# Reading a nanobody interface on a Snodgrassella protein

A lone tryptophan, next to last in its chain, marks one end of the binding site on our target, a cytoplasmic protein from Snodgrassella. From there the site runs across helices that mix hydrophobic and charged side chains. The structures here are computed rather than measured, so read every effect on binding as a prediction.

The target: MIKDPKIAEEVKDLMFKITNELNESLFKVRDCCPQDEFNAYRRVVGHIMSEMFDFLAPLFHEHPELKPKEWD

The starting nanobody: EVQLVESGGGVVQPGGSLRLSCAASGFFLSGFSMYWYRQAAGIERELIAAISSRGRTKYVDSVKGRFTISRDNSENTMYLQMNSLRAEDTGLYYCARGLPFFDDIFDDDDVISWGQGTLVTVSS

Computed backbone of the complex, before any changes:
């Protein structure tokens, strides 16, 4: 686990930035592409996000001050 | 380590009630859709209730009006309130975690984690 709180914050910020960009991409594909293409993309993004969130949970255990309120 | 642990199963008479719990650890429940599946002896596991990360719910017809799925994100726990239980409700009850985002489709292919199950027996 990342022990340095400054580095942990940088990793968290990067992962949330990626999450936001993937979410914007999901809305665009939903709006602009057929349902089957959206469903395939949504599942790929969902797996990416689940891995990131599963990493962040123990990161926030080690660094509770970094955890966003909406995660409780 | 991601874990889902079901509890609250037991033996109950027809017409009775049980409340099942699914305690999650290793992840925060709030981002994910959650599911209850049921498996009777000799039958494949079937979805019976689902709840999206935003709280939208779905039930199969055989449990509508009798079962209520709910979530408490602050306790990292999902629940299934089962009322008016019938013999055909007997089986092993599993909680499951689905993928995040756009998660009110409730597709079996979206399940990424499973609990071990808790047994519910409805008998006179």
């Amino acid at each position: 686990m990342i022990k340095d709180p400054k580095i942990a914050e940088e990793v968290k910020d990067l992962m949330f930035k990626i999450t936001n960009e993937l979410n914007e991409s999901l809305f665009k594909v939903r709006d602009c592409c057929p349902q089957d293409e959206f469903n395939a993309y949504r599942r790929v993004v969902g797996h990416i996000m689940s891995e990131m969130f599963d990493f962040l949970a123990p990161l926030f255990h080690e660094h509770p001050e970094l955890k966003p309120k909406e995660w409780d | 380590e991601v874990q889902l642990v079901e509890s609250g199963g037991g033996v109950v008479q027809p017409g009775g009630s049980l409340r099942l719990s699914c305690a999650a650890s290793g992840f925060f429940l709030s981002g994910f859709s959650m599911y209850w599946y049921r498996q009777a002896a000799g039958i494949e596991r079937e979805l019976i209730a689902a709840i999206s990360s935003r709280g939208r719910t779905k039930y199969v017809d055989s449990v509508k009006g009798r079962f209520t799925i709910s979530r408490d994100n602050s306790e990292n726990t999902m629940y299934l309130q089962m009322n008016s239980l019938r013999a055909e409700d007997t089986g092993l009850y599993y909680c499951a975690r689905g993928l995040p985002f756009f998660d009110d489709i409730f597709d079996d292919d979206d399940v990424i984690s499973w609990g071990q199950g808790t047994l519910v027996t409805v008998s006179s």

Numbering is sequential along each chain, not an antibody scheme. Every mutation is in the binder, and each mutant is compared with the reference, the best design so far.

## CDR3 on the target's helices

Binder R97, in CDR3, forms a salt bridge with target D54. What happens with R97->N? Predicted binding is far weaker, and the mutant cannot be placed reliably on the target. Asparagine is shorter and uncharged, so losing the salt bridge is the likely cause.

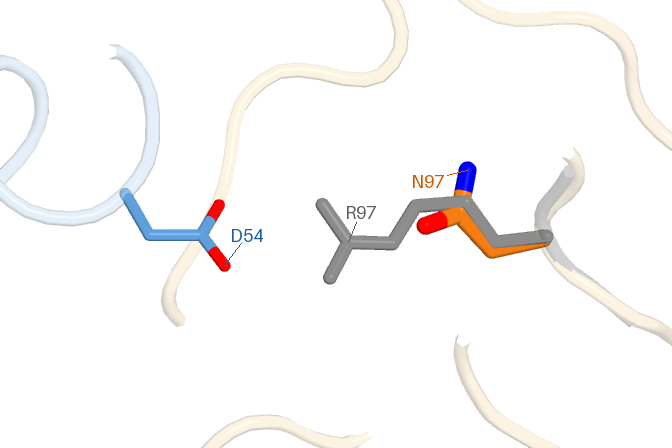
R97->N overlaid on the earlier pose near target D54, with the old side chain gray, the new one orange and target residues blue. Only one of the repeated predictions is pictured each time, with dashes for its possible hydrogen bonds; the text goes by what most predictions agree on, which may be fewer bonds.

Binder F102 rests against target L26, F27, R30, F38 and R42. How does a larger ring, F102->W, fare? It is predicted to be beneficial, and this mutant becomes the reference. W102 lies against target T19, N20 and N23, while binder D103 gains a salt bridge to target R42. The broader ring may help directly or by rearranging its neighbours.

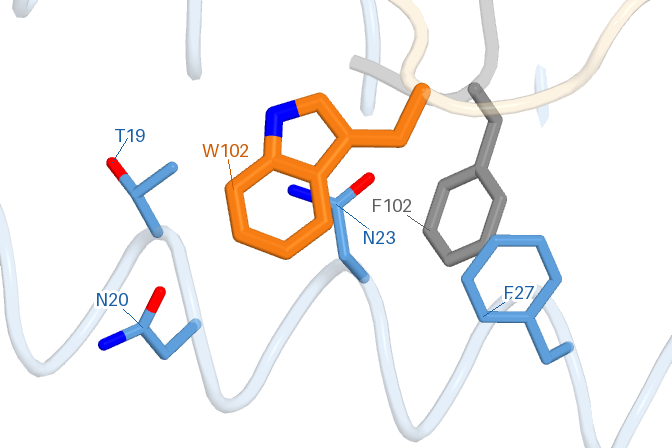
F102->W, with the old binder overlaid on the new pose, beside target T19, N20, N23 and F27.

Binder F101 now contacts target L26, R42 and G46, while binder I112 grazes target H47 and S50. What do F101->G and I112->L do together? They are predicted to strengthen binding, and both are kept. G101 only brushes target N23 and M49, and L112 stays marginal, but binder W102 now sits against target L26, F27, R30, F38 and R42. Removing a ring may let the loop settle, though neither mutation is tested alone.

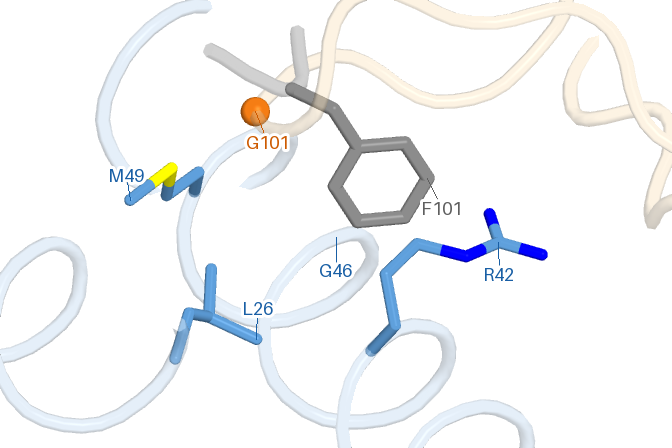
F101->G with target L26, R42, G46 and M49.

Binder P100 covers target G46, M49, S50 and F53, W102 holds the patch just described, and F106 leans on target R42. What if we combine P100->G, W102->F and F106->L? Predicted binding is much weaker. G100 makes backbone hydrogen bonds to target R42 and S50, F102 lacks the target R30 contact, and L106 meets target F38 and R42. New hydrogen bonds apparently cannot repay the lost rigidity and packing.

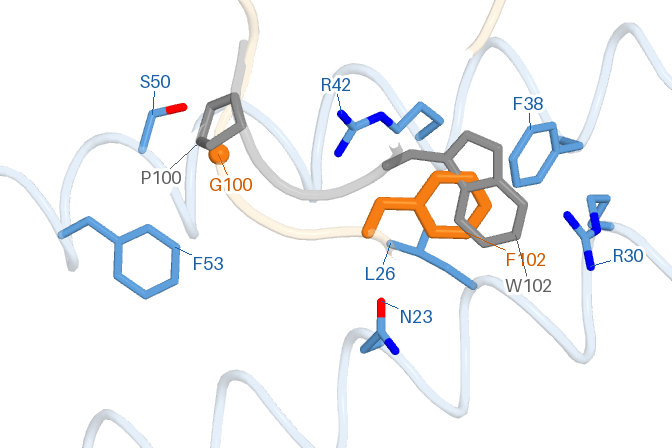
W102->F and P100->G with target N23, L26, R30, F38, R42, S50 and F53.

And F106->T alone, replacing the ring beside target R42? This is predicted to weaken binding. T106 still touches that arginine, so the contacts explain little; perhaps a flat ring suits its guanidinium group better.

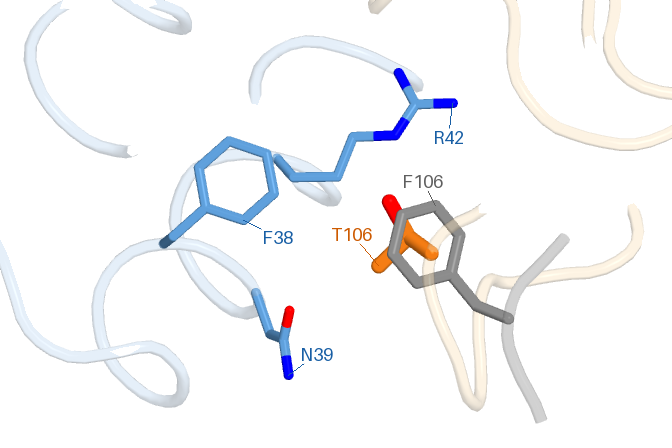
F106->T with target F38, N39 and R42.

Binder L99 lies across target R43, G46 and H47, while binder D103 now has no steady partner. What follows from L99->V with D103->S? The pair is predicted to be strongly deleterious, and no dependable pose emerges. Valine may be too short to reach the surface left open by target G46, but the serine could also matter.

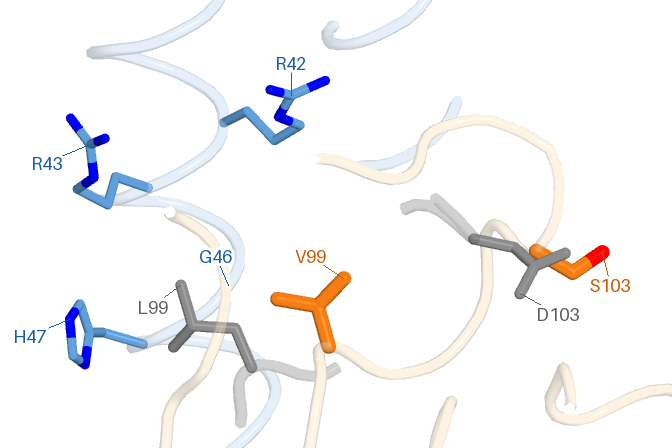
L99->V and D103->S with target R42, R43, G46 and H47.

## The aromatic contacts of CDR1 and CDR3

In CDR1, F28 touches target A57, K67 and W71, and F32 touches target S50 and F53. What would you expect from F28->I with F32->Y? Predicted binding is far weaker. I28 contacts target W71 and D72, while Y32 only skims target F53 and D54. The added hydroxyl may hinder close packing, although both positions lose contacts.

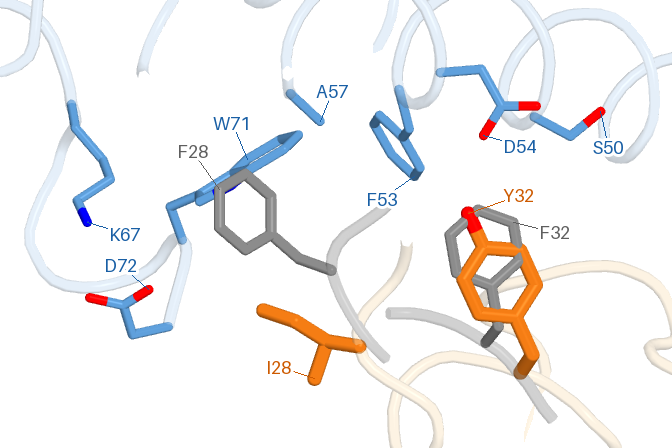
F28->I and F32->Y with target S50, F53, D54, A57, K67, W71 and D72.

Binder R56, in CDR2, makes no lasting contact, whereas W102 covers the patch around target F27. How about R56->S with W102->F? The combination is predicted to weaken binding greatly. F102 retains target L26, F27, R30 and F38 but misses R42. The smaller ring is a plausible cause, though an indirect role for binder R56 remains possible.

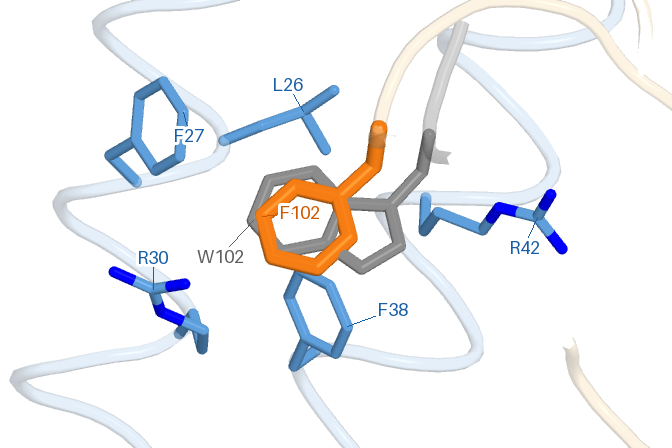
W102->F with target L26, F27, R30, F38 and R42.

Binder L99 spans target R43, G46 and H47, F106 meets target R42, and D110 forms a salt bridge to target R43 and a hydrogen bond to target H47. What comes of L99->Y, F106->Y and D110->Y? They are predicted to be highly deleterious. All three tyrosines find contacts, but the polar bonds of D110 vanish, as does a salt bridge from binder D109 to target R42. Aromatic bulk seems a poor exchange for charge pairing here.

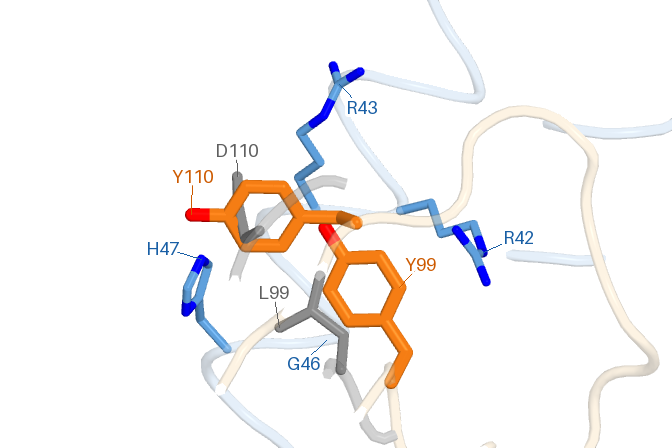
L99->Y and D110->Y with target R42, R43, G46 and H47.

Return to binder F28, on target A57, K67 and W71, and F32, on target S50 and F53. What if F28->I and F32->Y are joined by L29->F, at a position without steady contact? The set is predicted to be neutral, so the reference stands. I28 touches target W71, Y32 remains loose, and F29 finds no partner. Yet L29->F is all that separates this mutant from the much poorer pair, so it may help by shaping CDR1.

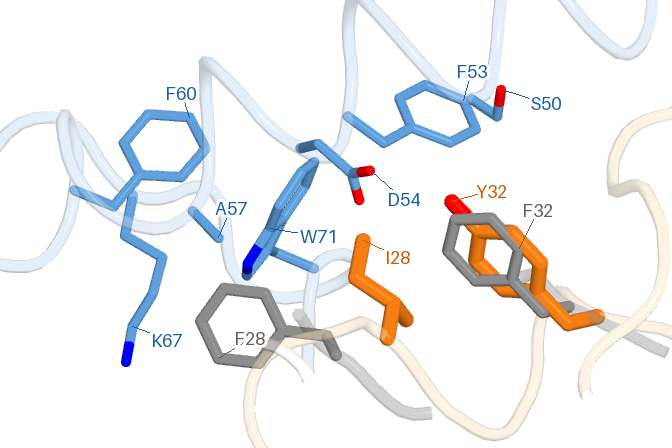
F28->I and F32->Y with target S50, F53, D54, A57, F60, K67 and W71.

## Around target D54

Binder R97 pairs with target D54, L99 covers target R43, G46 and H47, and F106 touches target R42. What do R97->A, L99->D and F106->E bring? Predicted binding is far weaker, with no trustworthy pose. Acids near target arginines might look attractive, but they probably cannot replace a salt bridge and two hydrophobic contacts.

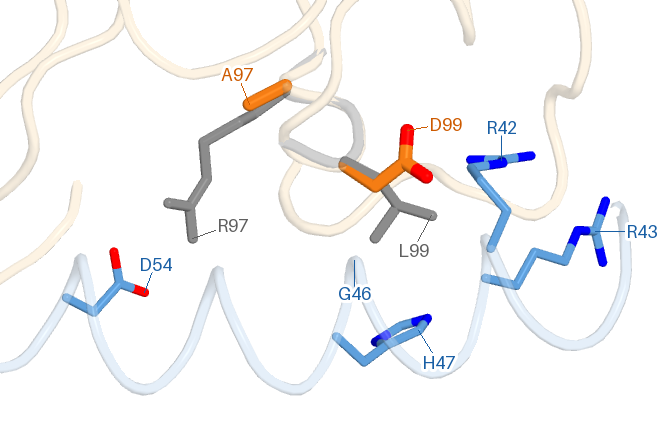
L99->D and R97->A overlaid on the earlier pose, with target R42, R43, G46, H47 and D54.

Binder G26 just reaches target A57. What happens when G26->D accompanies R97->S and F106->N, which replace the partners of target D54 and R42? This is predicted to be strongly deleterious. The nanobody adopts a different pose, with its D26 on target N39, S97 hydrogen-bonded to target R42, and N106 unengaged. Losing the original anchors may permit the move.

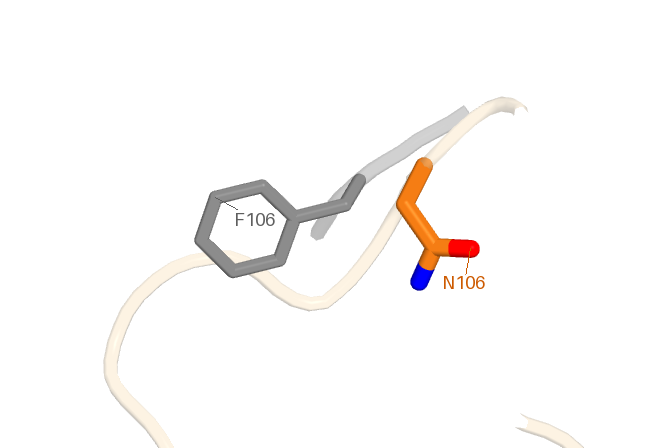
F106->N, with the old binder overlaid on the new pose and no target residue close enough to draw.

What about R97->Y alone, offering target D54 a hydroxyl in place of a salt bridge? The mutation is predicted to weaken binding sharply, and the pose is uncertain. Every replacement tried here removes the positive charge, which suggests that neither size nor polarity substitutes for it.

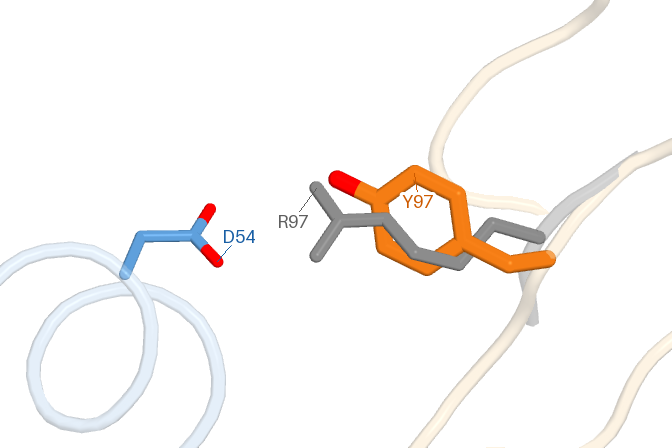
R97->Y overlaid on the earlier pose beside target D54.

## CDR1 and the target's tail

Binder F28 contacts target A57, K67 and W71, while L29 and G31 have no steady partners. How do F28->I, L29->F and G31->L fare? Predicted binding is stronger, and this mutant becomes the reference. I28 nestles against target A57, F60 and W71, L31 reaches target F53 and W71, and binder S30 hydrogen-bonds to the backbone of target W71. F29 still has no partner. The leucine plausibly adds buried surface, but this mutant also differs from the neutral CDR1 set by keeping F32, so the credit cannot be assigned.

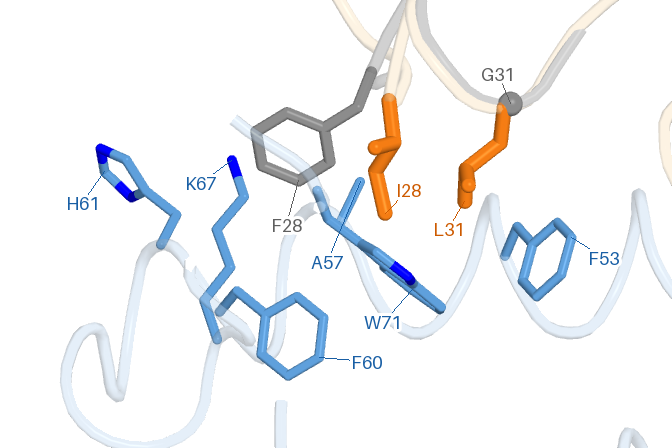
F28->I and G31->L with target F53, A57, F60, H61, K67 and W71.

Binder I28 now sits on target A57, F60 and W71, G101 brushes target N23 and M49, and F106 meets target F38 and R42. What of I28->T, G101->F and F106->L? They are predicted to be deleterious. The pose shifts: T28 keeps only target W71, F101 presses on target R42 and G46, and L106 disengages. Threonine may be too polar for its patch, and the restored ring may displace CDR3.

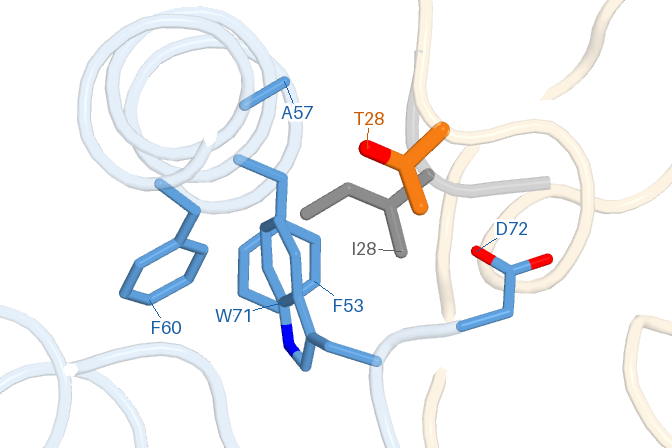
I28->T with target F53, A57, F60, W71 and D72.

## CDR3 beside the target's arginines

Binder P100 rests on target G46, M49, S50 and F53, and D110 hydrogen-bonds to target H47. Where do P100->T and D110->R lead? Predicted binding is much weaker. T100 keeps most of the proline's contacts, and R110 still bonds to target H47 but brings positive charge close to target R43. Repulsion and a looser loop could both contribute.

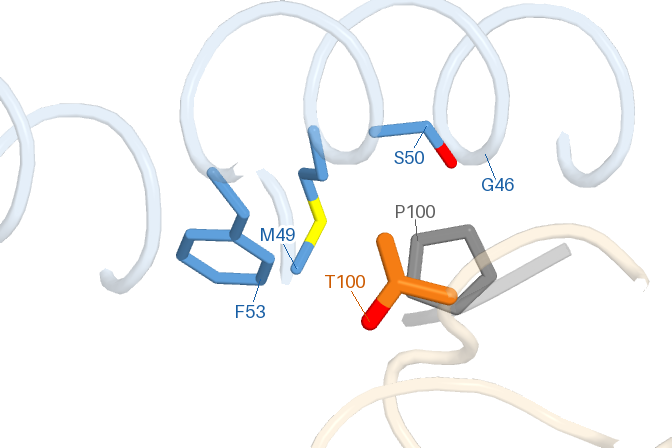
P100->T with target G46, M49, S50 and F53.

Binder G98 has no consistent contact, while W102 spans target L26, F27, R30, F38 and R42. What does G98->V with W102->F do? It is predicted to weaken binding. V98 gains no partner, and both F102 and binder F106 lose target R42. This fits a preference for tryptophan, though valine may also strain the loop.

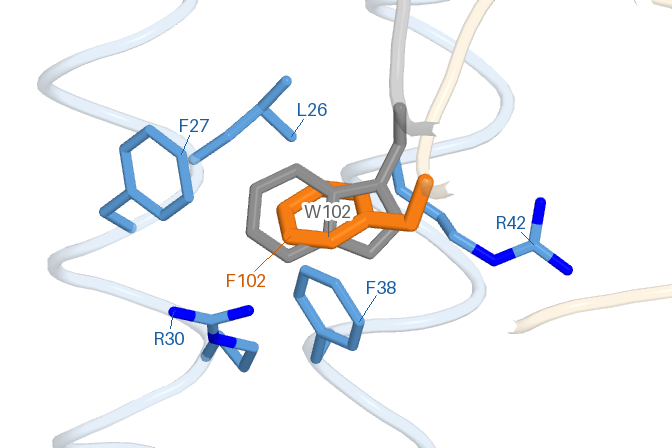
W102->F with target L26, F27, R30, F38 and R42.

## The whole interface

The best design carries F28->I, L29->F, G31->L, F101->G, F102->W and I112->L. Its predicted binding is far stronger than that of the starting nanobody, and its interface is modelled with confidence.

Its sequence: EVQLVESGGGVVQPGGSLRLSCAASGFIFSLFSMYWYRQAAGIERELIAAISSRGRTKYVDSVKGRFTISRDNSENTMYLQMNSLRAEDTGLYYCARGLPGWDDIFDDDDVLSWGQGTLVTVSS

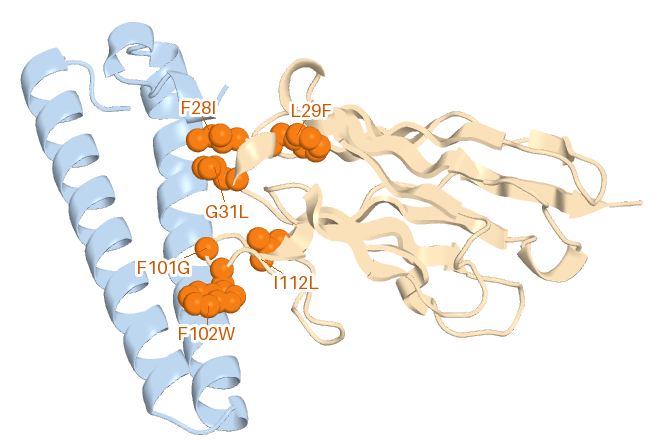
The final complex, with the target pale blue, the binder pale orange and the side chains that differ from the start as orange spheres.

So what does this target want? In CDR3, the predictions favor arginine at 97 opposite target D54, tryptophan at 102 by target L26, F27 and F38, and phenylalanine at 106 against target R42. Each is supported by a single mutation. Combined mutations suggest keeping leucine at 99, proline at 100 and glycine at 101, while the modelled contacts favor acids at 108 to 110 facing target R42, R43 and H47.

In CDR1, the predictions favor hydrophobic side chains at 28, 31 and 32 over target F53, A57, F60 and W71, with binder F29 apparently helping indirectly. They argue against removing the charge at binder 97, shrinking the rings at 102 or 106 and, less certainly, placing bulk at 101 or positive charge beside target R43.